# A minibinder for a bacterial response regulatory domain

The target is a bacterial response regulatory domain-containing protein: MPCQSILIVEDDAGISETLRLILETEGFTVFSAANGKEGLDILPTIPSPCLILLDLMMPVMDGWAFAEAIDKNAVLATIPIVVVTAFSEKATTLKKANAVIKKPFDIDALMNLVRQYCGRM

The starting minibinder: NENEGELSEEEREEERKLFLKNFKRLAKILPDKSPETVKRVLKGFFKIFAPNLSEEELEEAFEELKKEFKEEDNSKMLEIVEALKQ

Backbone model:
């Protein structure tokens, strides 16, 4: 089923707002969390199906801990995760990621991945 | 290596080209936003898309953008780019 909702998990407000602007312009409903804990708190309330854009390096609860926590819930574990990170080599340790994008990236490439996992081509 | 060393000149040129492409894409959106929103978004944009560019490389990119926005009569983006140099 195509998703309409994107959850951005990113601790830098400027980065989060940049991604939100891009995604909202493409017609997605965007939710934001500043760390993994906030992401876990909000995720059950986000309309399904959804996709997660996840940064790995965050304070409080990093992206690895966040992904591990959602993997323990069979319903949440089905949500596609696209990792957006400056350190793609470290991202290879996150086996649950459906895709990894290294910063800096091509915005068109990010949008193509989002549409692929959200069923919009 | 635990630290990414200096990017090669080829890698820096790729980052600069990508920054220009991405900025032009964002330029279709920013003129409709408040100055405060533009400022916050561009701070994030530089963190995502120009983490390795020197001030000299950024200045070259801005001059190229200004040339293109002048050719397009895009005065709002010219003002935005000029404000960034401050």
């Amino acid at each position: 089923m195509p998703c309409q909702s994107i959850l951005i998990v990113e601790d830098d407000a400027g980065i989060s707002e940049t991604l939100r602007l891009i995604l909202e312009t493409e017609g997605f409903t965007v939710f934001s969390a500043a760390n993994g804990k906030e992401g876990l708190d909000i995720l059950p309330t986000i309309p399904s199906p959804c996709l997660i854009l996840l940064d790995l390096m965050m304070p409080v609860m990093d992206g690895w801990a966040f992904a591990e926590a959602i993997d323990k819930n069979a319903v949440l574990a089905t949500i596609p995760i696209v990792v957006v990170t400056a350190f793609s080599e470290k991202a290879t340790t996150l086996k649950k990621a459906n895709a990894v994008i290294k910063k800096p990236f091509d915005i068109d490439a990010l949008m193509n991945l989002v549409r692929q996992y959200c069923g919009r081509m | 290596n635990e630290n990414e060393g200096e990017l090669s000149e080829e890698e820096r040129e790729e980052e600069r080209k990508l920054f220009l492409k991405n900025f032009k894409r964002l330029a279709k959106i920013l003129p409709d936003k408040s100055p405060e929103t533009v400022k916050r978004v561009l701070k994030g944009f530089f963190k995502i898309f120009a983490p390795n560019l020197s001030e000299e490389e950024l200045e070259e990119a801005f001059e190229e953008l200004k040339k293109e926005f002048k050719e397009e009569d895009n005065s709002k983006m010219l003002e935005i780019v000029e404000a960034l140099k401050q």

All structures and changes in binding here come from computation, not measurement.

## Helix 1 and the target's loop

Leu18→Tyr/Ile29→Leu/Lys33→Glu alters binder residues touching the target's Phe105 and Asp106 (position 18), Leu21 (29 and 33) and Thr25 (29). Is this design predicted to bind more poorly than the starting one?

Yes, so the start remains the reference, which only an improved design replaces. Tyr18 adds target Pro104, but binder Pro51 loses it and Lys21 loses its salt bridge to target Asp108, perhaps outweighing the gain.

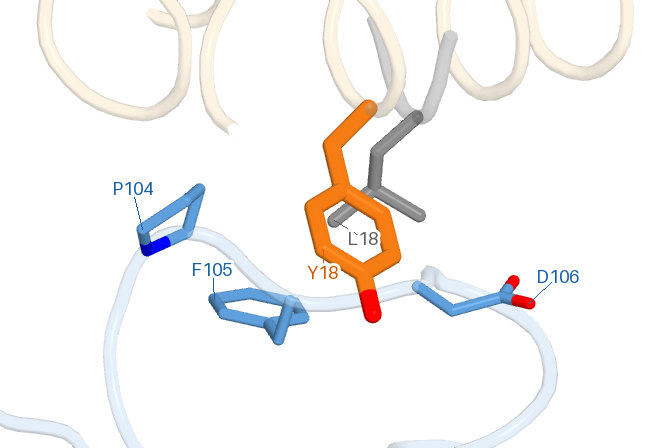
Leu18→Tyr, with the old side chain gray, the new one orange, and target Pro104, Phe105 and Asp106 blue. Dashes in these pictures mark polar contacts in a single prediction; the text follows the consensus of the predictions, so the two can differ.

Binder Arg25 pairs with the target's Glu26 and Asp108, while Glu15 meets Pro104, Leu26 grazes Leu21 and Ile22, and Phe45 meets Thr18. Is binding impaired by Glu15→Asp/Arg25→Glu/Leu26→Gln/Phe45→Tyr?

Yes, predicted binding is impaired. Gln26 reaches target Ile107, but Glu25 sits near the acidic Asp106 and Asp108, probably turning attraction into repulsion.

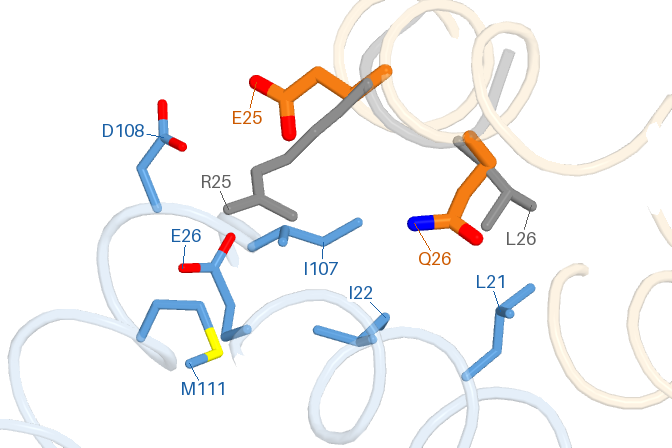
Arg25→Glu/Leu26→Gln beside target Glu26, Ile107 and Asp108.

Binder Ile48 nestles among the target's Ile15, Thr18, Lys103 and Phe105. Glu4 lies near target Glu89, Leu18 meets Phe105 and Asp106, and Leu30 grazes Leu21. What word describes the predicted effect of Glu4→Asp/Leu18→Phe/Leu30→Tyr/Ile48→Lys?

Decline, and a large one. Lys48 pairs with target Asp12, the binder shifts, and its backbone hydrogen bonds to Thr18 disappear. A charge probably suits this largely hydrophobic site poorly.

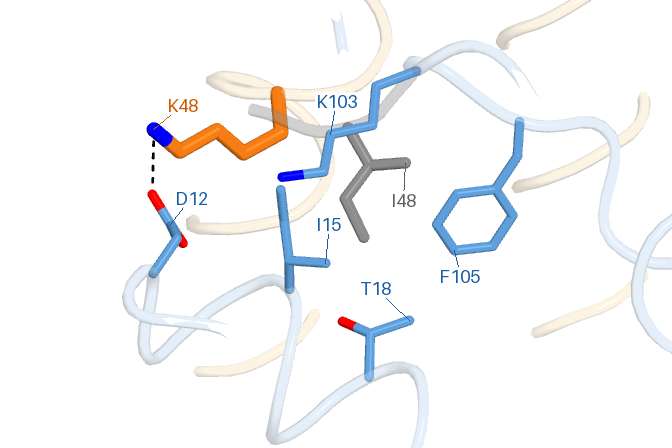
Ile48→Lys with target Asp12, Ile15, Thr18, Lys103 and Phe105.

Binder Asn22 hydrogen-bonds to the target backbone at Phe105 and Ile107, Leu18 and Phe49 rest against that stretch, and Arg40 pairs with target Glu17. Does binding go down after Leu18→Phe/Asn22→Lys/Arg40→Asn/Phe49→Met?

Yes, it is predicted to fall steeply. Lys22 takes over binder Lys21's bridges to target Asp106 and Asp108, Phe18 and Met49 leave Phe105, and Asn40 leaves Glu17. The relocated bridges apparently cannot repay the lost hydrogen bonds and packing.

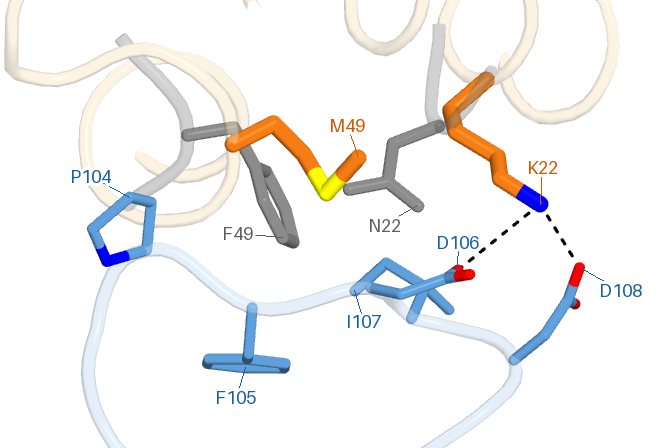
Phe49→Met/Asn22→Lys along target Pro104 to Asp108.

Binder Glu15 touches the target's Pro104, Lys47 meets Asp12 and Ile15, and Phe49 covers Phe105 and Ile107. Does Glu15→Trp/Lys47→Trp/Phe49→Met hurt binding?

Yes, it hurts in the prediction. Trp15 and Met49 touch only target Pro104, and Trp47 cannot form a salt bridge with Asp12. Losing that bridge, the ring at 49, or both could explain it.

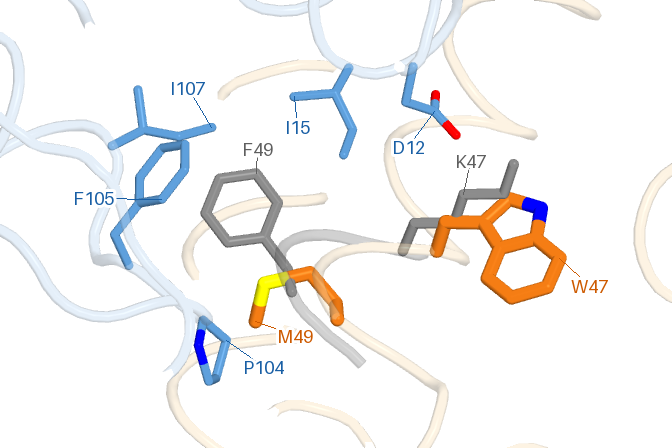
Phe49→Met/Lys47→Trp with target Asp12, Ile15, Pro104, Phe105 and Ile107.

## Where the target's helix meets its loop

Asn22→Lys/Lys33→Pro/Thr37→Gln/Phe45→Val replaces binder residues that respectively bond to the target backbone, touch Leu21, graze Glu17 and lie against Thr18. Is this a poorer binder than the reference?

Yes, a poorer one as modelled. Gln37 hydrogen-bonds to target Glu17, but Lys22 and Pro33 find no lasting partner and Val45 scarcely reaches Thr18. Lysine again fails to reproduce Asn22's hydrogen bonds, a likely cost.

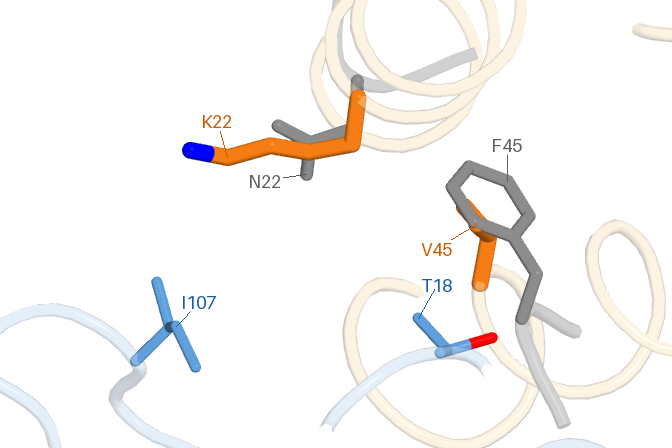
Asn22→Lys/Phe45→Val near target Thr18 and Ile107, with the old binder overlaid on the new pose.

Binder Arg25 bridges the target's Glu26 and Asp108, while Phe45 meets Thr18, Phe49 covers Phe105 and Ile107, and Pro51 touches Pro104. Is binding impaired by Arg25→Ala/Phe45→Met/Phe49→Glu/Pro51→Gly?

Yes, computed binding is impaired. Ala25 and Met45 touch target Ile107, but the bridges vanish, Glu49 merely brushes Pro104 and Gly51 disengages. Both charge pairing and hydrophobic cover probably suffer.

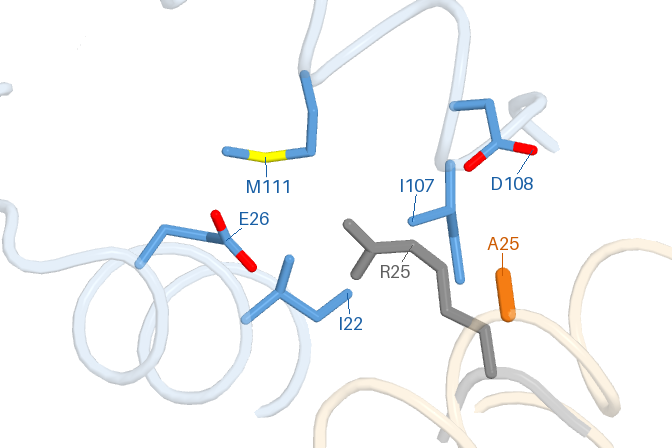
Arg25→Ala with target Glu26, Ile107 and Asp108.

Binder Glu4 lies near the target's like-charged Glu89, Ile29 touches Leu21 and Thr25, and Arg40 pairs with Glu17. What change is predicted for Glu4→Gln/Ile29→Leu/Arg40→Glu?

Essentially none, so the reference stays. Leu29 keeps the same partners, and Glu40 still touches target Glu17 without a salt bridge. That bridge seems dispensable, although removing the repulsion at position 4 might offset its loss.

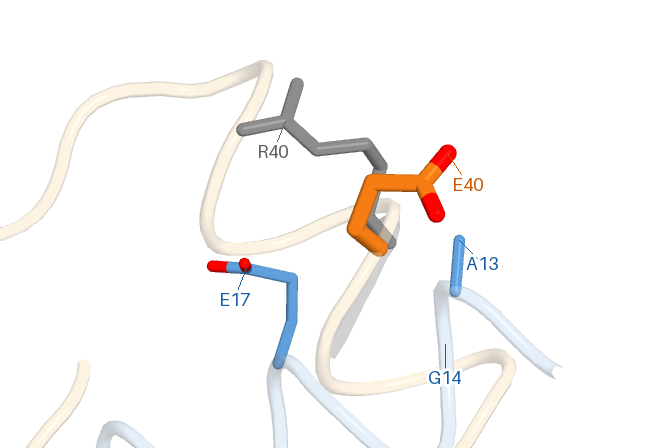
Arg40→Glu beside target Ala13, Gly14 and Glu17.

Glu4→Gln/Leu18→Trp/Lys47→Ala changes the binder's neighbour of target Glu89, its contact with Phase105 and Asp106, and its partner for Asp12. Does binding go down?

Yes, predicted binding drops. Trp18 retains only target Asp106, and Ala47 only Ile15. The missing Asp12 bridge is a plausible cause, though the bulky tryptophan may contribute.

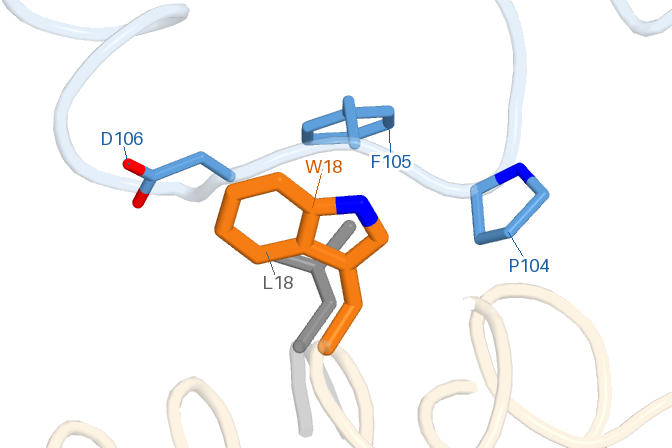
Leu18→Trp with target Pro104, Phe105 and Asp106.

Binder Leu18 touches the target's Phe105 and Asp106, Lys21 bridges Asp106 and Asp108, and Arg25 bridges Glu26 and Asp108. Does Leu18→Ile/Lys21→Phe/Arg25→Lys hurt binding?

Yes, it is expected to. Ile18 makes only glancing contact, Phe21 offers target Asp106 no charge, and Lys25 keeps Asp108 but loses Glu26. Weaker pairing with this acidic patch is the likely reason.

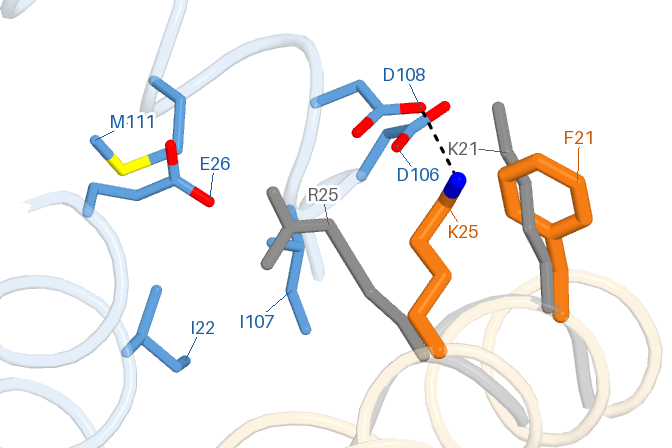
Arg25→Lys/Lys21→Phe with target Glu26, Asp106, Ile107 and Asp108.

## Helix 2 and its neighbours

Binder Val41 lies against the target's Glu17, Thr18 and Leu21, while Arg40 pairs with Glu17, and Lys21 with Asp106 and Asp108. Is Lys21→Arg/Arg40→Ser/Val41→Gly a poorer binder than the reference?

No, it is predicted to be about equivalent. Arg21 keeps target Asp106, Ser40 hydrogen-bonds to Glu17, and Gly41 keeps the backbone bond to Thr18. A new backbone bond between binder Gly44 and target Gly14 may compensate for lost packing.

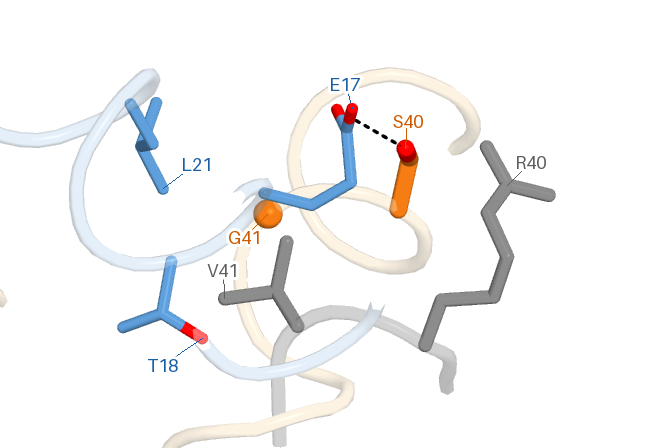
Val41→Gly/Arg40→Ser against target Glu17, Thr18 and Leu21.

Binder Glu4 lies near the target's Glu89, Leu18 touches its loop, and Ile48 fills the site between Ile15 and Phe105. Is binding impaired by Glu4→Trp/Leu18→Gly/Ile48→Leu?

No, modelled binding is preserved. Trp4 and Gly18 make no lasting contact, while Leu48 keeps isoleucine's partners and adds target Leu19. Either Leu18 is dispensable or the hydrophobic fit at 48 makes up for it.

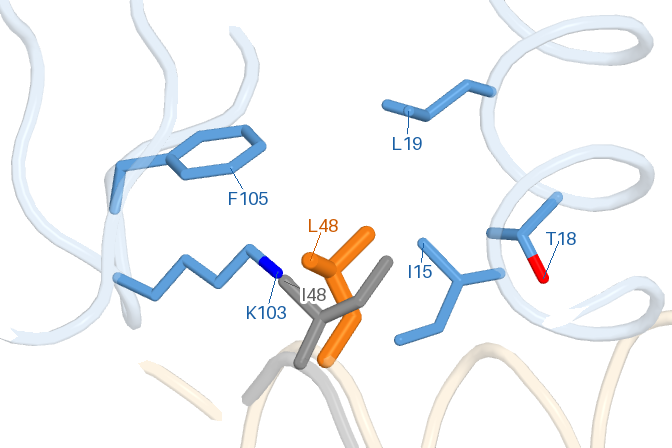
Ile48→Leu among target Ile15, Thr18, Leu19, Lys103 and Phe105.

Binder Lys21, Asn22 and Phe49 hold the target from Phe105 to Asp108, and Phe45 holds Thr18. What word sums up the prediction for Lys21→Arg/Asn22→Ser/Phe45→Leu/Phe49→Tyr?

Decline. Tyr49 gains a hydrogen bond to the target's Phe105 backbone, but Ser22 lacks asparagine's bonds, Leu45 nearly leaves Thr18, and Arg21 misses Asp108. Together these losses probably dominate.

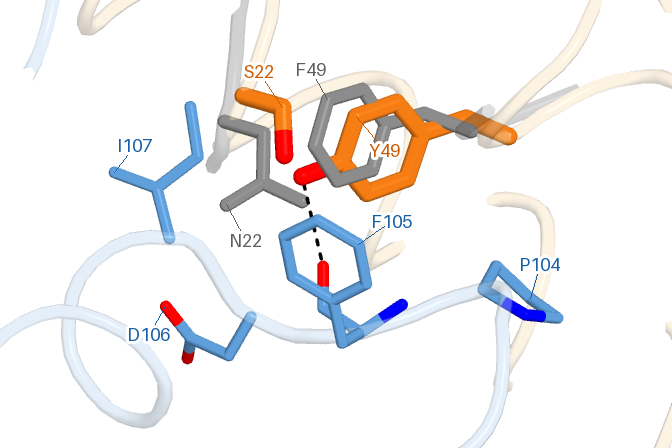
Phe49→Tyr/Asn22→Ser along target Pro104 to Ile107.

Binder Glu2 has no stable partner, Asn22 bonds to the target backbone, Val41 meets target Glu17, Thr18 and Leu21, and Pro51 touches Pro104. Does binding go down after Glu2→Lys/Asn22→Gln/Val41→Ala/Pro51→Val?

No, predicted binding goes up, and this design becomes the reference. Gln22 keeps the bond to target Ile107 and adds contact with Asp106, Ala41 keeps its backbone bond to Thr18, and Val51 keeps Pro104. Binder Leu18 and Thr37 gain target Pro104 and Glu17, respectively. The helices may sit more snugly, but no single swap can be credited.

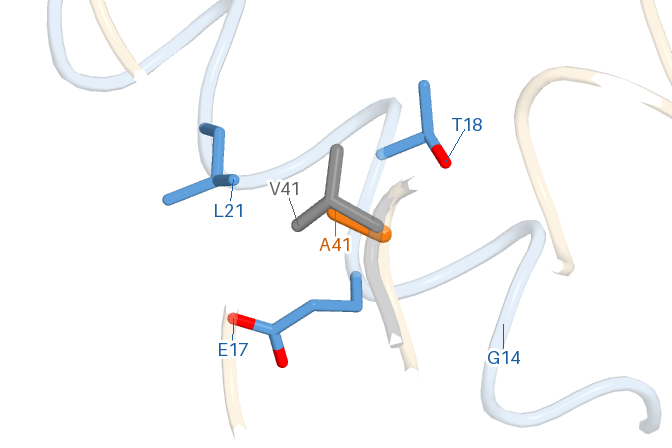
Val41→Ala with target Gly14, Glu17, Thr18 and Leu21.

Binder Leu18 now spans the target's Pro104 to Asp106, Ala41 and Phe45 bond to Thr18, and Lys47 pairs with Asp12. Does Leu18→Val/Ala41→Gly/Phe45→Leu/Lys47→Arg hurt binding?

Yes, the predicted loss is large. Arg47 keeps the bridge and the backbone bonds to target Thr18 survive, but Val18 and Leu45 lose packing, and Gln22 loses its bond to target Ile107. Shrinking several side chains together may leave the interface poorly supported.

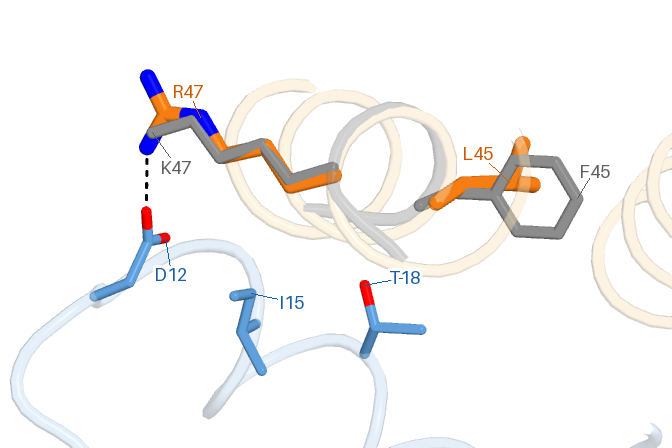
Lys47→Arg/Phe45→Leu with target Asp12, Ile15 and Thr18.

## The acidic edges of the site

Binder Leu18 rests on the target's loop, Arg25 bridges Glu26 and Asp108, and Arg40 pairs with Glu17. Is Leu18→Phe/Arg25→Lys/Arg40→Leu a poorer binder than the reference?

No, it is computed to be about equivalent, and is not kept. Phe18 holds the same partners, Lys25 trades target Glu26 for Asp106, and Leu40 covers Ala13, Gly14 and Glu17. Contacts lost by binder Glu15, Lys21 and Gln22 may cancel any gain.

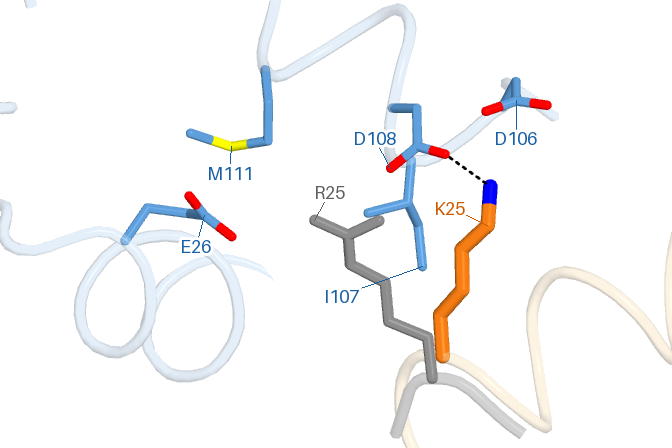
Arg25→Lys with target Glu26, Asp106, Ile107 and Asp108.

Binder Glu9 and Phe62 make no lasting contact with the target, whereas Arg40 pairs with its Glu17. Is binding impaired by Glu9→Pro/Arg40→Leu/Phe62→Leu?

Not at all: predicted binding is enhanced, and this becomes the reference. Leu40 again covers target Ala13, Gly14 and Glu17, where small residues plausibly welcome a hydrophobic neighbour. Yet that swap brought no net gain in the previous design, so Pro9 and Leu62 may help in ways the contacts don't explain.

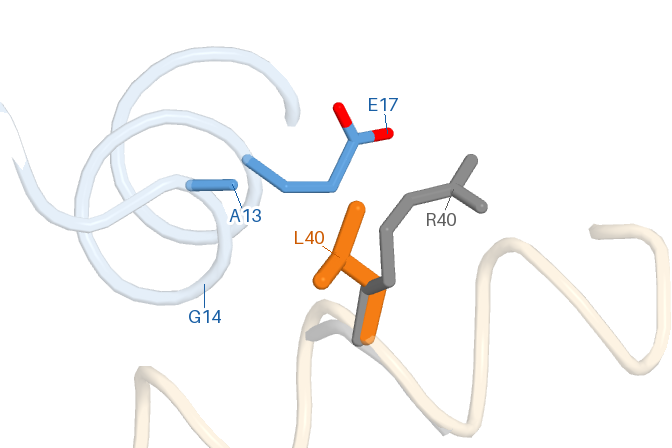
Arg40→Leu against target Ala13, Gly14 and Glu17.

Binder Gln22 bonds to the target's Ile107, Arg25 bridges Glu26 and Asp108, Phe49 covers Phe105 and Ile107, and Val51 touches Lys103 and Pro104. What change is predicted for Gln22→Asn/Arg25→Lys/Phe49→Tyr/Val51→Pro?

Practically none, so the reference stands. Asn22 keeps the bond to target Ile107, Lys25 keeps Asp108, and Tyr49 bonds to the Phe105 backbone, perhaps balancing the contacts that Pro51 gives up.

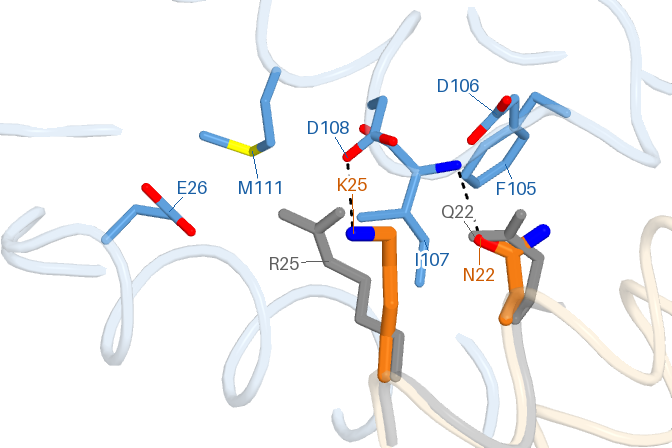
Arg25→Lys/Gln22→Asn with target Glu26 and Phe105 to Asp108.

## The whole interface

The best design carries Glu2→Lys/Glu9→Pro/Asn22→Gln/Arg40→Leu/Val41→Ala/Pro51→Val/Phe62→Leu. It is predicted to bind far better than the start, with a confidently modelled interface.

Its sequence: NKNEGELSPEEREEERKLFLKQFKRLAKILPDKSPETVKLALKGFFKIFAVNLSEEELEEALEELKKEFKEEDNSKMLEIVEALKQ

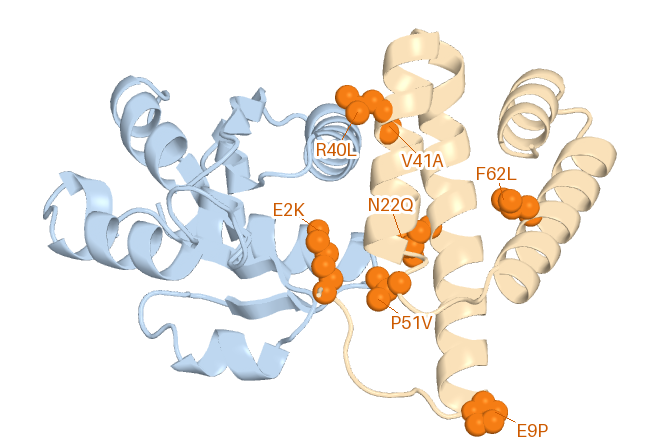
The final complex, with the target pale blue, the binder pale orange and the changed side chains as orange spheres.

The predictions favor a hydrophobic centre: isoleucine or leucine at binder position 48, between target Ile15 and Phe105, an aromatic ring at 49, and phenylalanine at 45 beside target Thr18. Glutamine or asparagine at 22 supplies hydrogen bonding to the target backbone. Positive side chains at 21 and 25 suit the target's acidic Glu26, Asp106 and Asp108, as lysine at 47 suits Asp12. Leucine at 40 and alanine at 41 accompany the gains, though neither is tested alone.

The predictions disfavor designs with a charge at 48 or 49, an acid at 25, lysine at 22, no positive charge at 21 or 47, or smaller side chains at 18, 41 and 45 together.